A minibinder against an actinomycete methenyltetrahydrofolate cyclohydrolase

The site posed a problem of mixed chemistry: a binder had to cover hydrophobic side chains spread over helices, strands and loops while accommodating the charged arginines and glutamates among them. The target was methenyltetrahydrofolate cyclohydrolase from Actinomycetes, possibly a single domain of it. All structures were modelled, and every statement about binding came from a computed assessment of the interface, not from measurement.

Target sequence: MEIKGAEVVVVGRGVTIGRPMPLLLTRRSENATVTQCHTGTRDLSSHLKRADIIVAAAGSAHLIRPEDVKPGAAVLDVGVSRSAEGKIVGDVHPGVAEVAGWISPNPGGVGPMTRAQLLVNVVEAAERSVG

Starting binder, 76 residues: DSSFRAMAKLMQLVAEALAMFFRARGWRVEIRAEKLGKRRKRFIVFAYSPDDPDGDPLILFPDVDGDGRTLDVYPQ

Backbone model:
Amino acid sequence: MEIKGAEVVVVGRGVTIGRPMPLLLTRRSENATVTQCHTGTRDLSSHLKRADIIVAAAGSAHLIRPEDVKPGAAVLDVGVSRSAEGKIVGDVHPGVAEVAGWISPNPGGVGPMTRAQLLVNVVEAAERSVG
Amino acid sequence: DSSFRAMAKLMQLVAEALAMFFRARGWRVEIRAEKLGKRRKRFIVFAYSPDDPDGDPLILFPDVDGDGRTLDVYPQ
């Protein structure tokens, strides 16, 4: 799979990943077609089913389900949330691993990305508290 | 391997997204790519605070592993 000419769906519009990724993916060097989705998207499944690549960054546990994923798609889970038990949960349902051609690690998606997001949150908090 | 190359590119873009976040806030940011083995690559983001430009940077690692394994990487 190549990014050039790929159909990419980005789910989530946070400042760190969801908002900047479409801008980066549509550059001439990457040359993807990007659909920006979020938890307010009507019929999210219809968008996901067409995607060659899914970037899940909504922070909504198991939002991306196996029936939504085109066989062989690449799925990147950078979403972070917590279960009722306090465990870190990603946006991608574990069953997607049976359908996707590539999927980021579980739980919590790509581990270093979870740490990166936590550090970004710390920087934002520090900026707000300067006084 | 085209799947690995696509995933490495996605991680590079994630590093660039993090760089955009910090640069918008006045931080100086450097990104370094490292190949750590066959099908193992990482992108290191060095973010230098404008309030302490001679100090140690924050270090952030988006990485890729073709089998989903993560590198043992901790922020400094």

Initially, the binder's first helix made most of the contacts, reaching from target Met1 and Ile3 past Pro20 and Leu24 to Val123 and Glu127. Each variant carried one binder replacement and was compared with the working design, the best found up to that point.

With p.Leu58Gln, in the third strand, predicted binding was stronger. Leucine had only grazed target Val123, whereas glutamine packed against Leu119. Binder Phe22 and Trp27 also reached Leu119, and Leu18 met target Ile17, although binder Arg25 lost its salt bridge to Glu124. The benefit may have come from this wider repacking, since the amide made no evident hydrogen bond to the target. This variant became the working design.

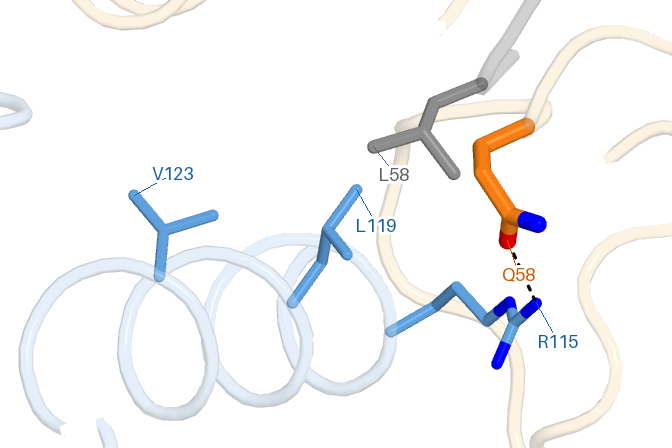
The p.Leu58Gln site near target Arg115, Leu119 and Val123, with the old side chain gray, the new one orange and target residues blue. Each close-up shows one of several predicted models, with close polar atoms joined by dashes; the text goes by what most predictions agree on, which may be fewer bonds.

In the same strand, p.Phe61Arg left predicted binding about the same. The ring had brushed target Pro112, Met113 and Arg115, and arginine brushed only Pro112. Such glancing contacts apparently contributed little, and Phe61 stayed.

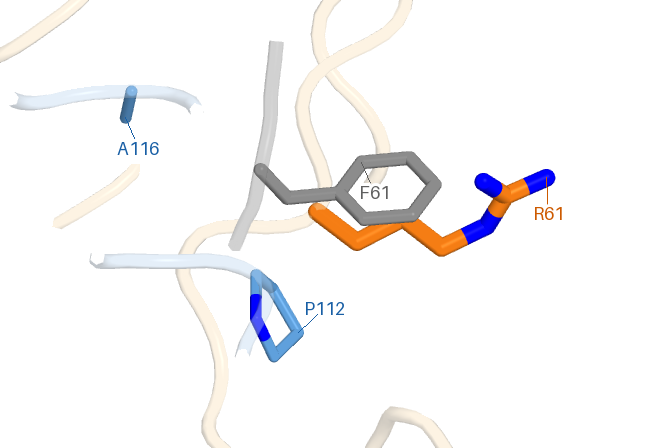
The p.Phe61Arg replacement beside target Pro112 and Ala116.

The helix replacement p.Leu10Met was computed to be neutral. Methionine kept leucine's packing on target Ile3 and Ile53 and added Leu25 and Leu76. Its flexible chain seemed to fit this hydrophobic patch, but the extra reach brought no advantage, so leucine was retained.

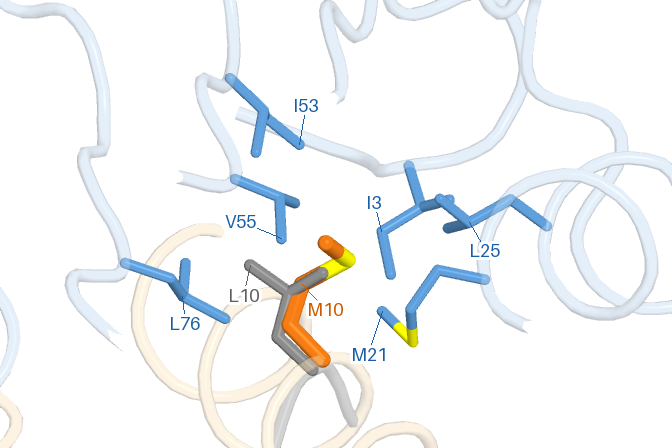
The p.Leu10Met replacement among target Ile3, Met21, Leu25, Ile53, Val55 and Leu76.

The fourth-strand variant p.Tyr74His matched the working design in silico and was not adopted. Neither ring held a steady target contact, and binder Leu18 lost touch with target Ile17 at no apparent cost.

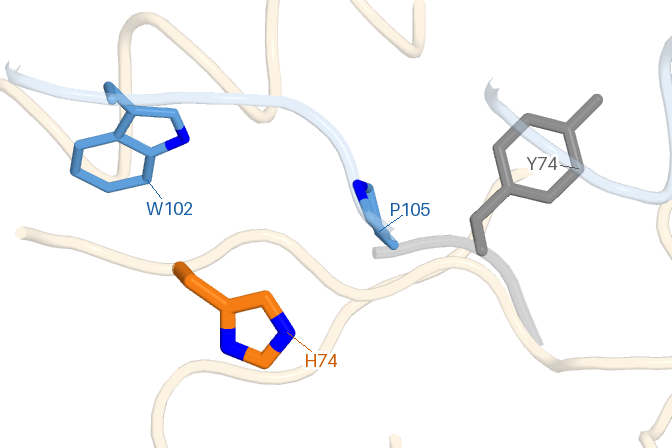
The p.Tyr74His replacement near target Trp102 and Pro105, with the old binder laid onto the new pose.

Predicted binding was essentially unchanged by p.Lys9Ile in the helix. Isoleucine preserved the packing on target Ile3 but gave up lysine's salt bridge to Glu30. New contacts, from binder Ser2 to target Met1 and binder Phe61 to target Met113, may have compensated, or the bridge may have been worth little. Lys9 stayed.

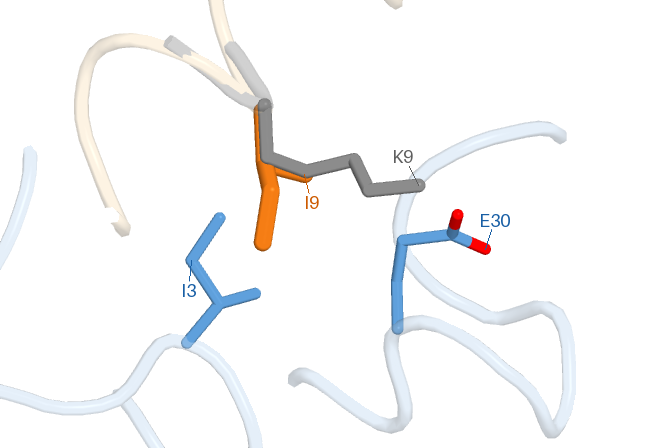
The p.Lys9Ile replacement beside target Ile3 and Glu30.

At the binder's C-terminus, p.Gln76Ala made no appreciable computed difference and was set aside. Neither residue engaged the target steadily, though binder Trp27 lost its packing on target Leu119.

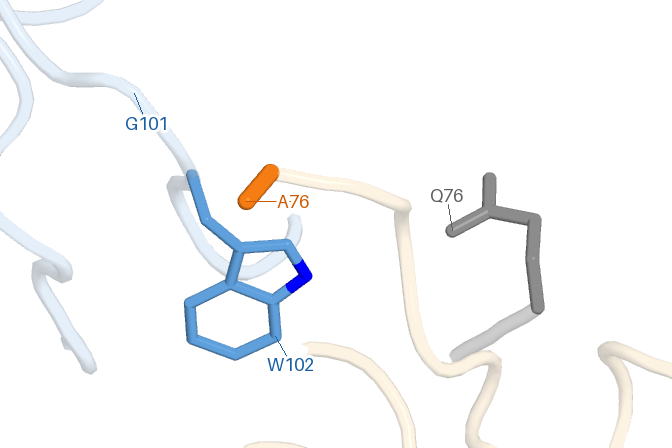
The p.Gln76Ala replacement near target Gly101 and Trp102, with the old binder superposed on the new pose.

The helix variant p.Glu16Phe underperformed in silico. Glutamate had formed a salt bridge with target Arg27, while phenylalanine packed on Leu24 instead. The pose shifted, moving binder Phe21 off target Val120 toward Ala126 and Glu127, and parting binder Leu18 from target Ala116. The charge pair probably helped position the helix in a way that added hydrophobic surface could not. Glu16 was kept.

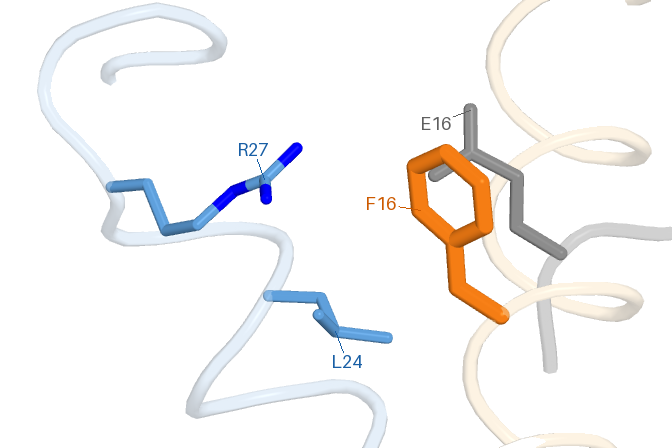
The p.Glu16Phe replacement beside target Leu24 and Arg27.

Predicted binding was far weaker with p.Leu10Phe. The ring retained target Ile53 and reached Met1, Leu76 and Trp102, but lost Ile3. Farther along the helix, binder Leu13, Val14 and Leu18 lost their contacts with target Leu24, Met21 and Ile17, respectively. Since methionine had been tolerated here, the rigid bulk of the ring was the likely problem, disturbing how its neighbors sat. Leu10 remained.

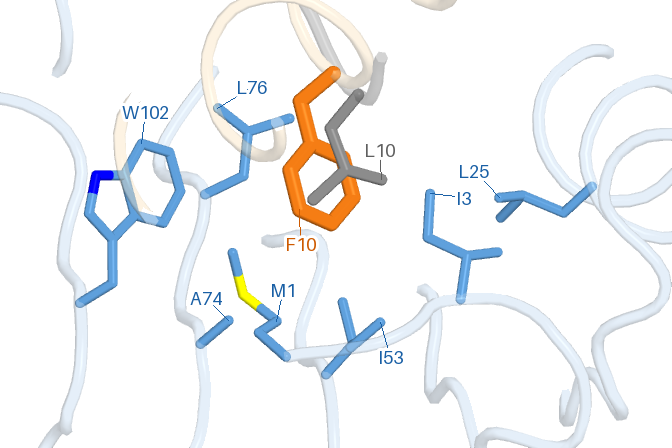
The p.Leu10Phe replacement among target Met1, Ile3, Leu25, Ile53, Ala74, Leu76 and Trp102.

Later in the helix, p.Phe21Asn was computed to be unfavorable. Phenylalanine had spanned target Val15 and Thr16 in a loop and Val120 and Val123 in a helix, while asparagine merely skimmed the loop pair. The pose moved, and binder Leu18 and Phe22 also lost packing on that target helix. A small polar group evidently could not bridge the two surfaces, so Phe21 was retained.

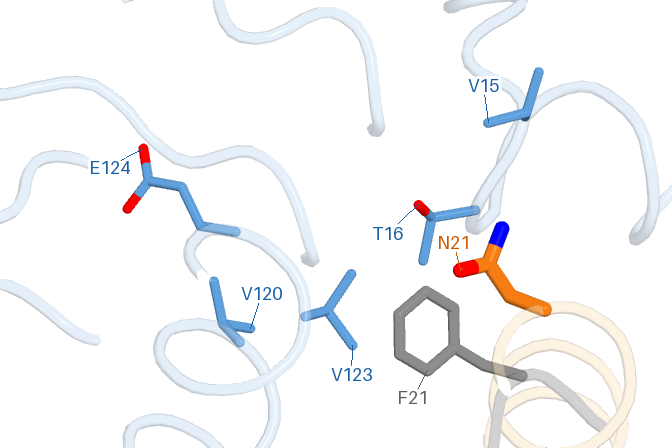
The p.Phe21Asn replacement near target Val15, Thr16, Val120, Val123 and Glu124.

Next door, p.Met20Gln performed on a par with the working design in silico. Methionine's packing on target Pro20 and Leu24 faded to light contact, and binder Phe21 lost target Thr16. This packing seemed dispensable, but glutamine offered no gain and was dropped.

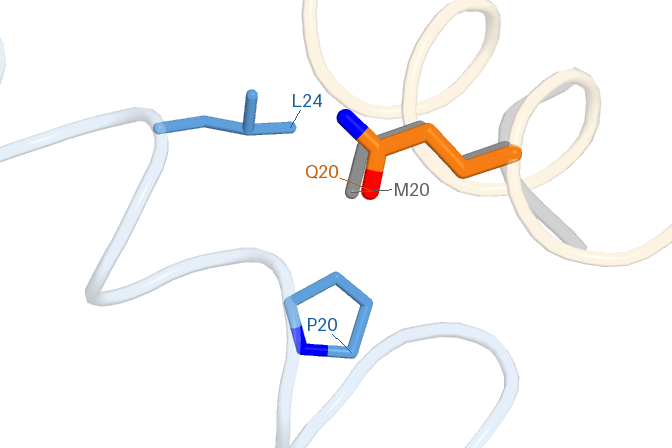
The p.Met20Gln replacement beside target Pro20 and Leu24.

Predicted binding held level with p.Val73Thr in the fourth strand. Neither of these similarly shaped residues touched the target consistently. Binder Phe61 gained packing on target Met113 without evident benefit, and Val73 stayed.

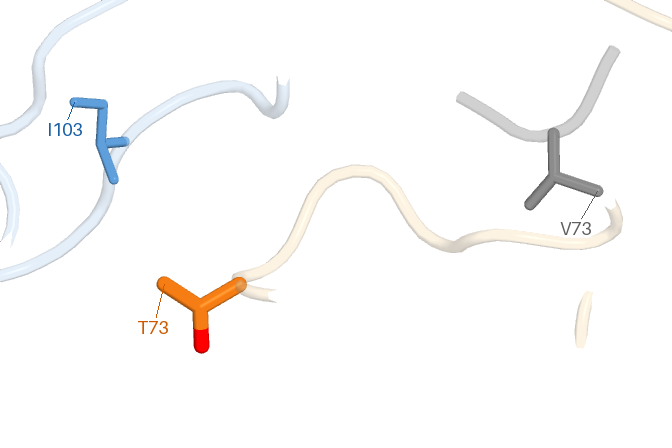
The p.Val73Thr replacement near target Ile103, with the old binder overlaid on the new pose.

The helix replacement p.Leu18Phe was neutral in silico. The ring kept leucine's contacts with target Ile17, Met113 and Ala116 and added Val120, while binder Trp27 lost target Leu119. There appeared to be room for an aromatic group here but no net reward, so leucine remained.

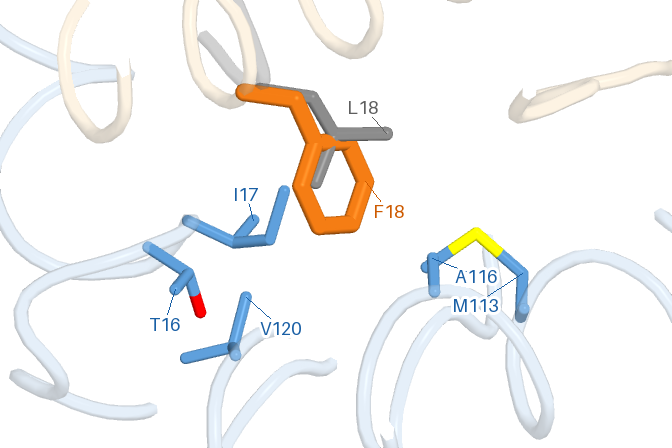
The p.Leu18Phe replacement among target Thr16, Ile17, Met113, Ala116 and Val120.

In a binder loop, p.Asp67Glu had little effect on predicted binding and was not kept. Neither acid made steady target contact. Binder Leu18 and Trp27 lost their packing on target Ile17 and Leu119, contacts that had lapsed in other neutral variants too.

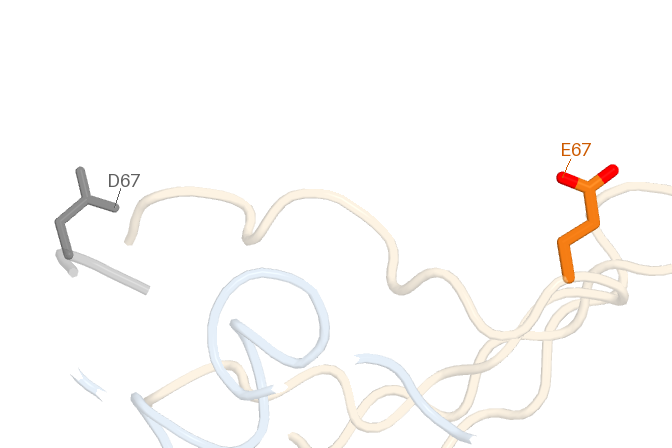
The p.Asp67Glu replacement, with the old binder laid onto the new pose and no target residue close enough to draw.

Removing that charge with p.Asp67Asn was computed to be neither favorable nor unfavorable. Asparagine also found no steady partner, suggesting that the interface was indifferent to this charge. Asp67 stayed.

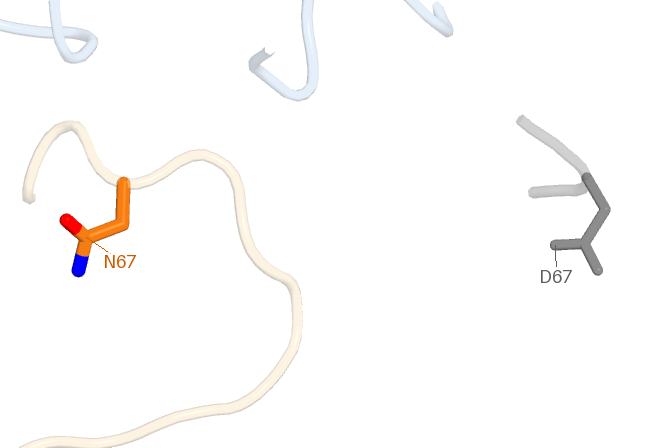
The p.Asp67Asn replacement, with the old binder superposed on the new pose and no target residue within drawing range.

The mid-helix variant p.Ala17Phe underperformed badly in silico and was rejected. Alanine had rested against target Pro20, but with phenylalanine the binder could not be placed reliably, so its new contacts were unknown. The space probably suited a methyl group and could not admit a ring.

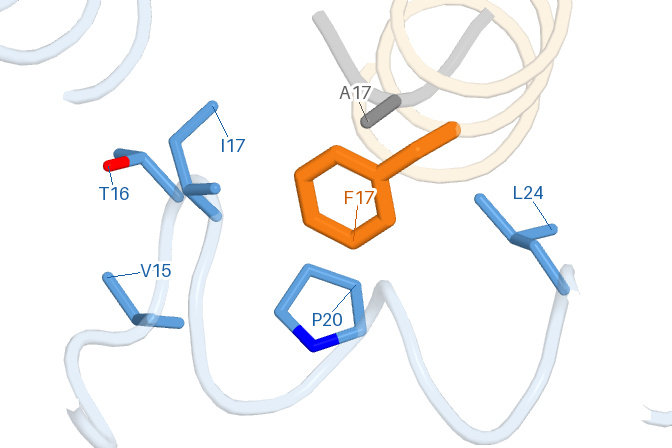
The p.Ala17Phe replacement near target Val15, Thr16, Ile17, Pro20 and Leu24.

With p.Pro62Ala, in the third strand, predicted binding was much stronger. Proline had packed on target Pro112, whereas alanine made no steady contact. The pose shifted, bringing binder Phe4 and Val64 onto target Trp102 and binder Met7 onto target Ile53. Binder Leu18, Phe22 and Trp27 left target Ala116, Val120 and Leu119, respectively. Alanine's own contacts could not explain the gain. Proline restricts the backbone and lacks an amide hydrogen, so its removal may have let the strand settle differently. This variant became the working design.

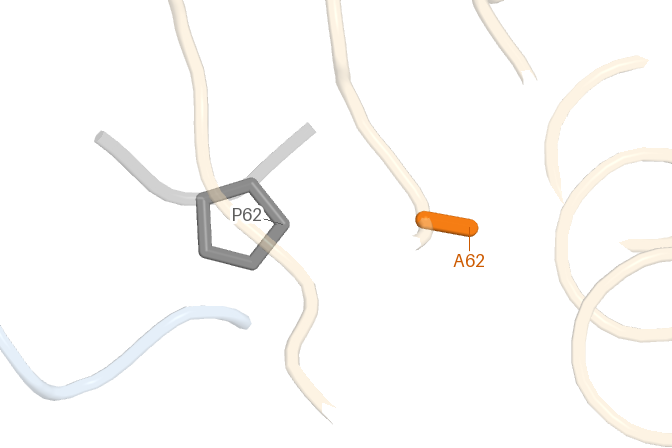
The p.Pro62Ala replacement, with the old binder overlaid on the new pose and no target residue near enough to show.

Early in the helix, p.Met7Tyr was computed to be strongly unfavorable. Methionine had packed on target Ile53, Ala74 and Trp102, and tyrosine exchanged Ile53 for Met1. In the shifted pose, binder Phe4 left target Trp102, binder Met11 left target Leu76, and binder Lys9 approached the like-charged target Arg27. The stiff, hydroxyl-bearing ring probably fitted poorly where a pliable chain had nestled. Met7 was kept.

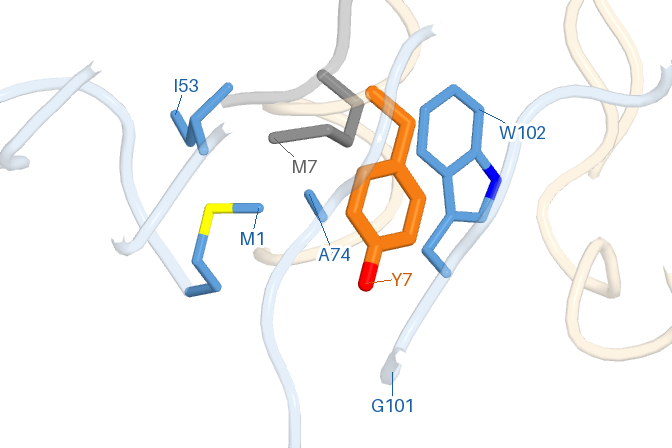
The p.Met7Tyr replacement among target Met1, Ile53, Ala74, Gly101 and Trp102.

The loop replacement p.Trp27Lys left predicted binding roughly where it was and was not adopted. Tryptophan's packing on target Ala126 disappeared, as did that of binder Leu60 on target Leu119, and lysine found no stable partner. Both contacts seemed peripheral.

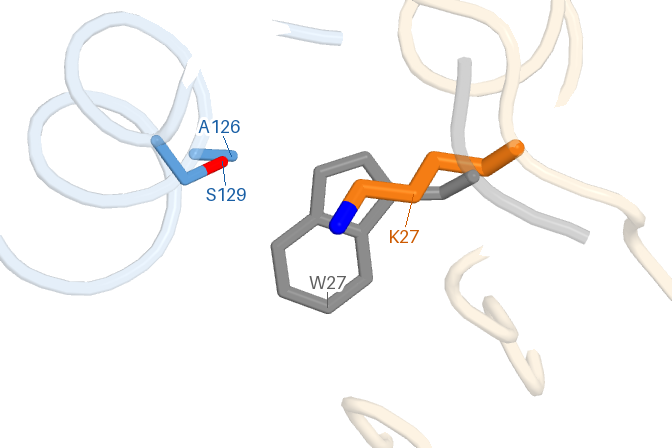
The p.Trp27Lys replacement near target Ala126 and Ser129.

The best design overall carried p.Leu58Gln and p.Pro62Ala. It far outperformed the starting binder in silico, and its interface was modelled with confidence.

Final binder: DSSFRAMAKLMQLVAEALAMFFRARGWRVEIRAEKLGKRRKRFIVFAYSPDDPDGDPQILFADVDGDGRTLDVYPQ

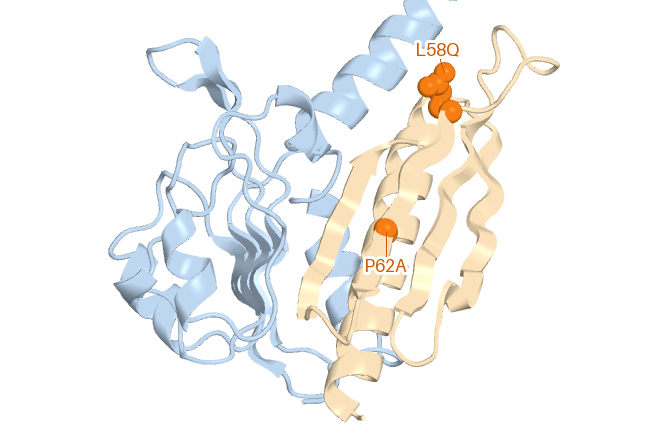
The whole final complex, with the target pale blue, the binder pale orange and the side chains that differ from the start as orange spheres.

In this model, the binder's fourth strand lay alongside the target loop from Gly101 to Pro105. Binder Arg69 and Leu71 formed backbone hydrogen bonds with target Ile103 and packed on Trp102, while binder Asp72 paired with target Arg115. Binder Val73 and Tyr74 now touched target Val78 and Arg115, so their earlier tolerance might not have carried over to this pose.

Taken together, the predictions favored a closely fitted hydrophobic helix, supported by strands. The binder positions that mattered were a flexible methionine at 7 against target Ile53, Ala74 and Trp102, a small alanine at 17 against Pro20, and a large hydrophobic ring at 21 across Val15, Thr16 and Val123. Position 10 suited leucine or methionine, though it made no steady contact in the final pose. An acid at 16, facing target Arg27, was preferred, whereas the salt bridge from binder Lys9 appeared replaceable. In the third strand, the models favored glutamine over leucine at 58 and alanine over proline at 62. They argued against aromatic rings at 7, 10, 16 and 17, and against a small polar residue at 21.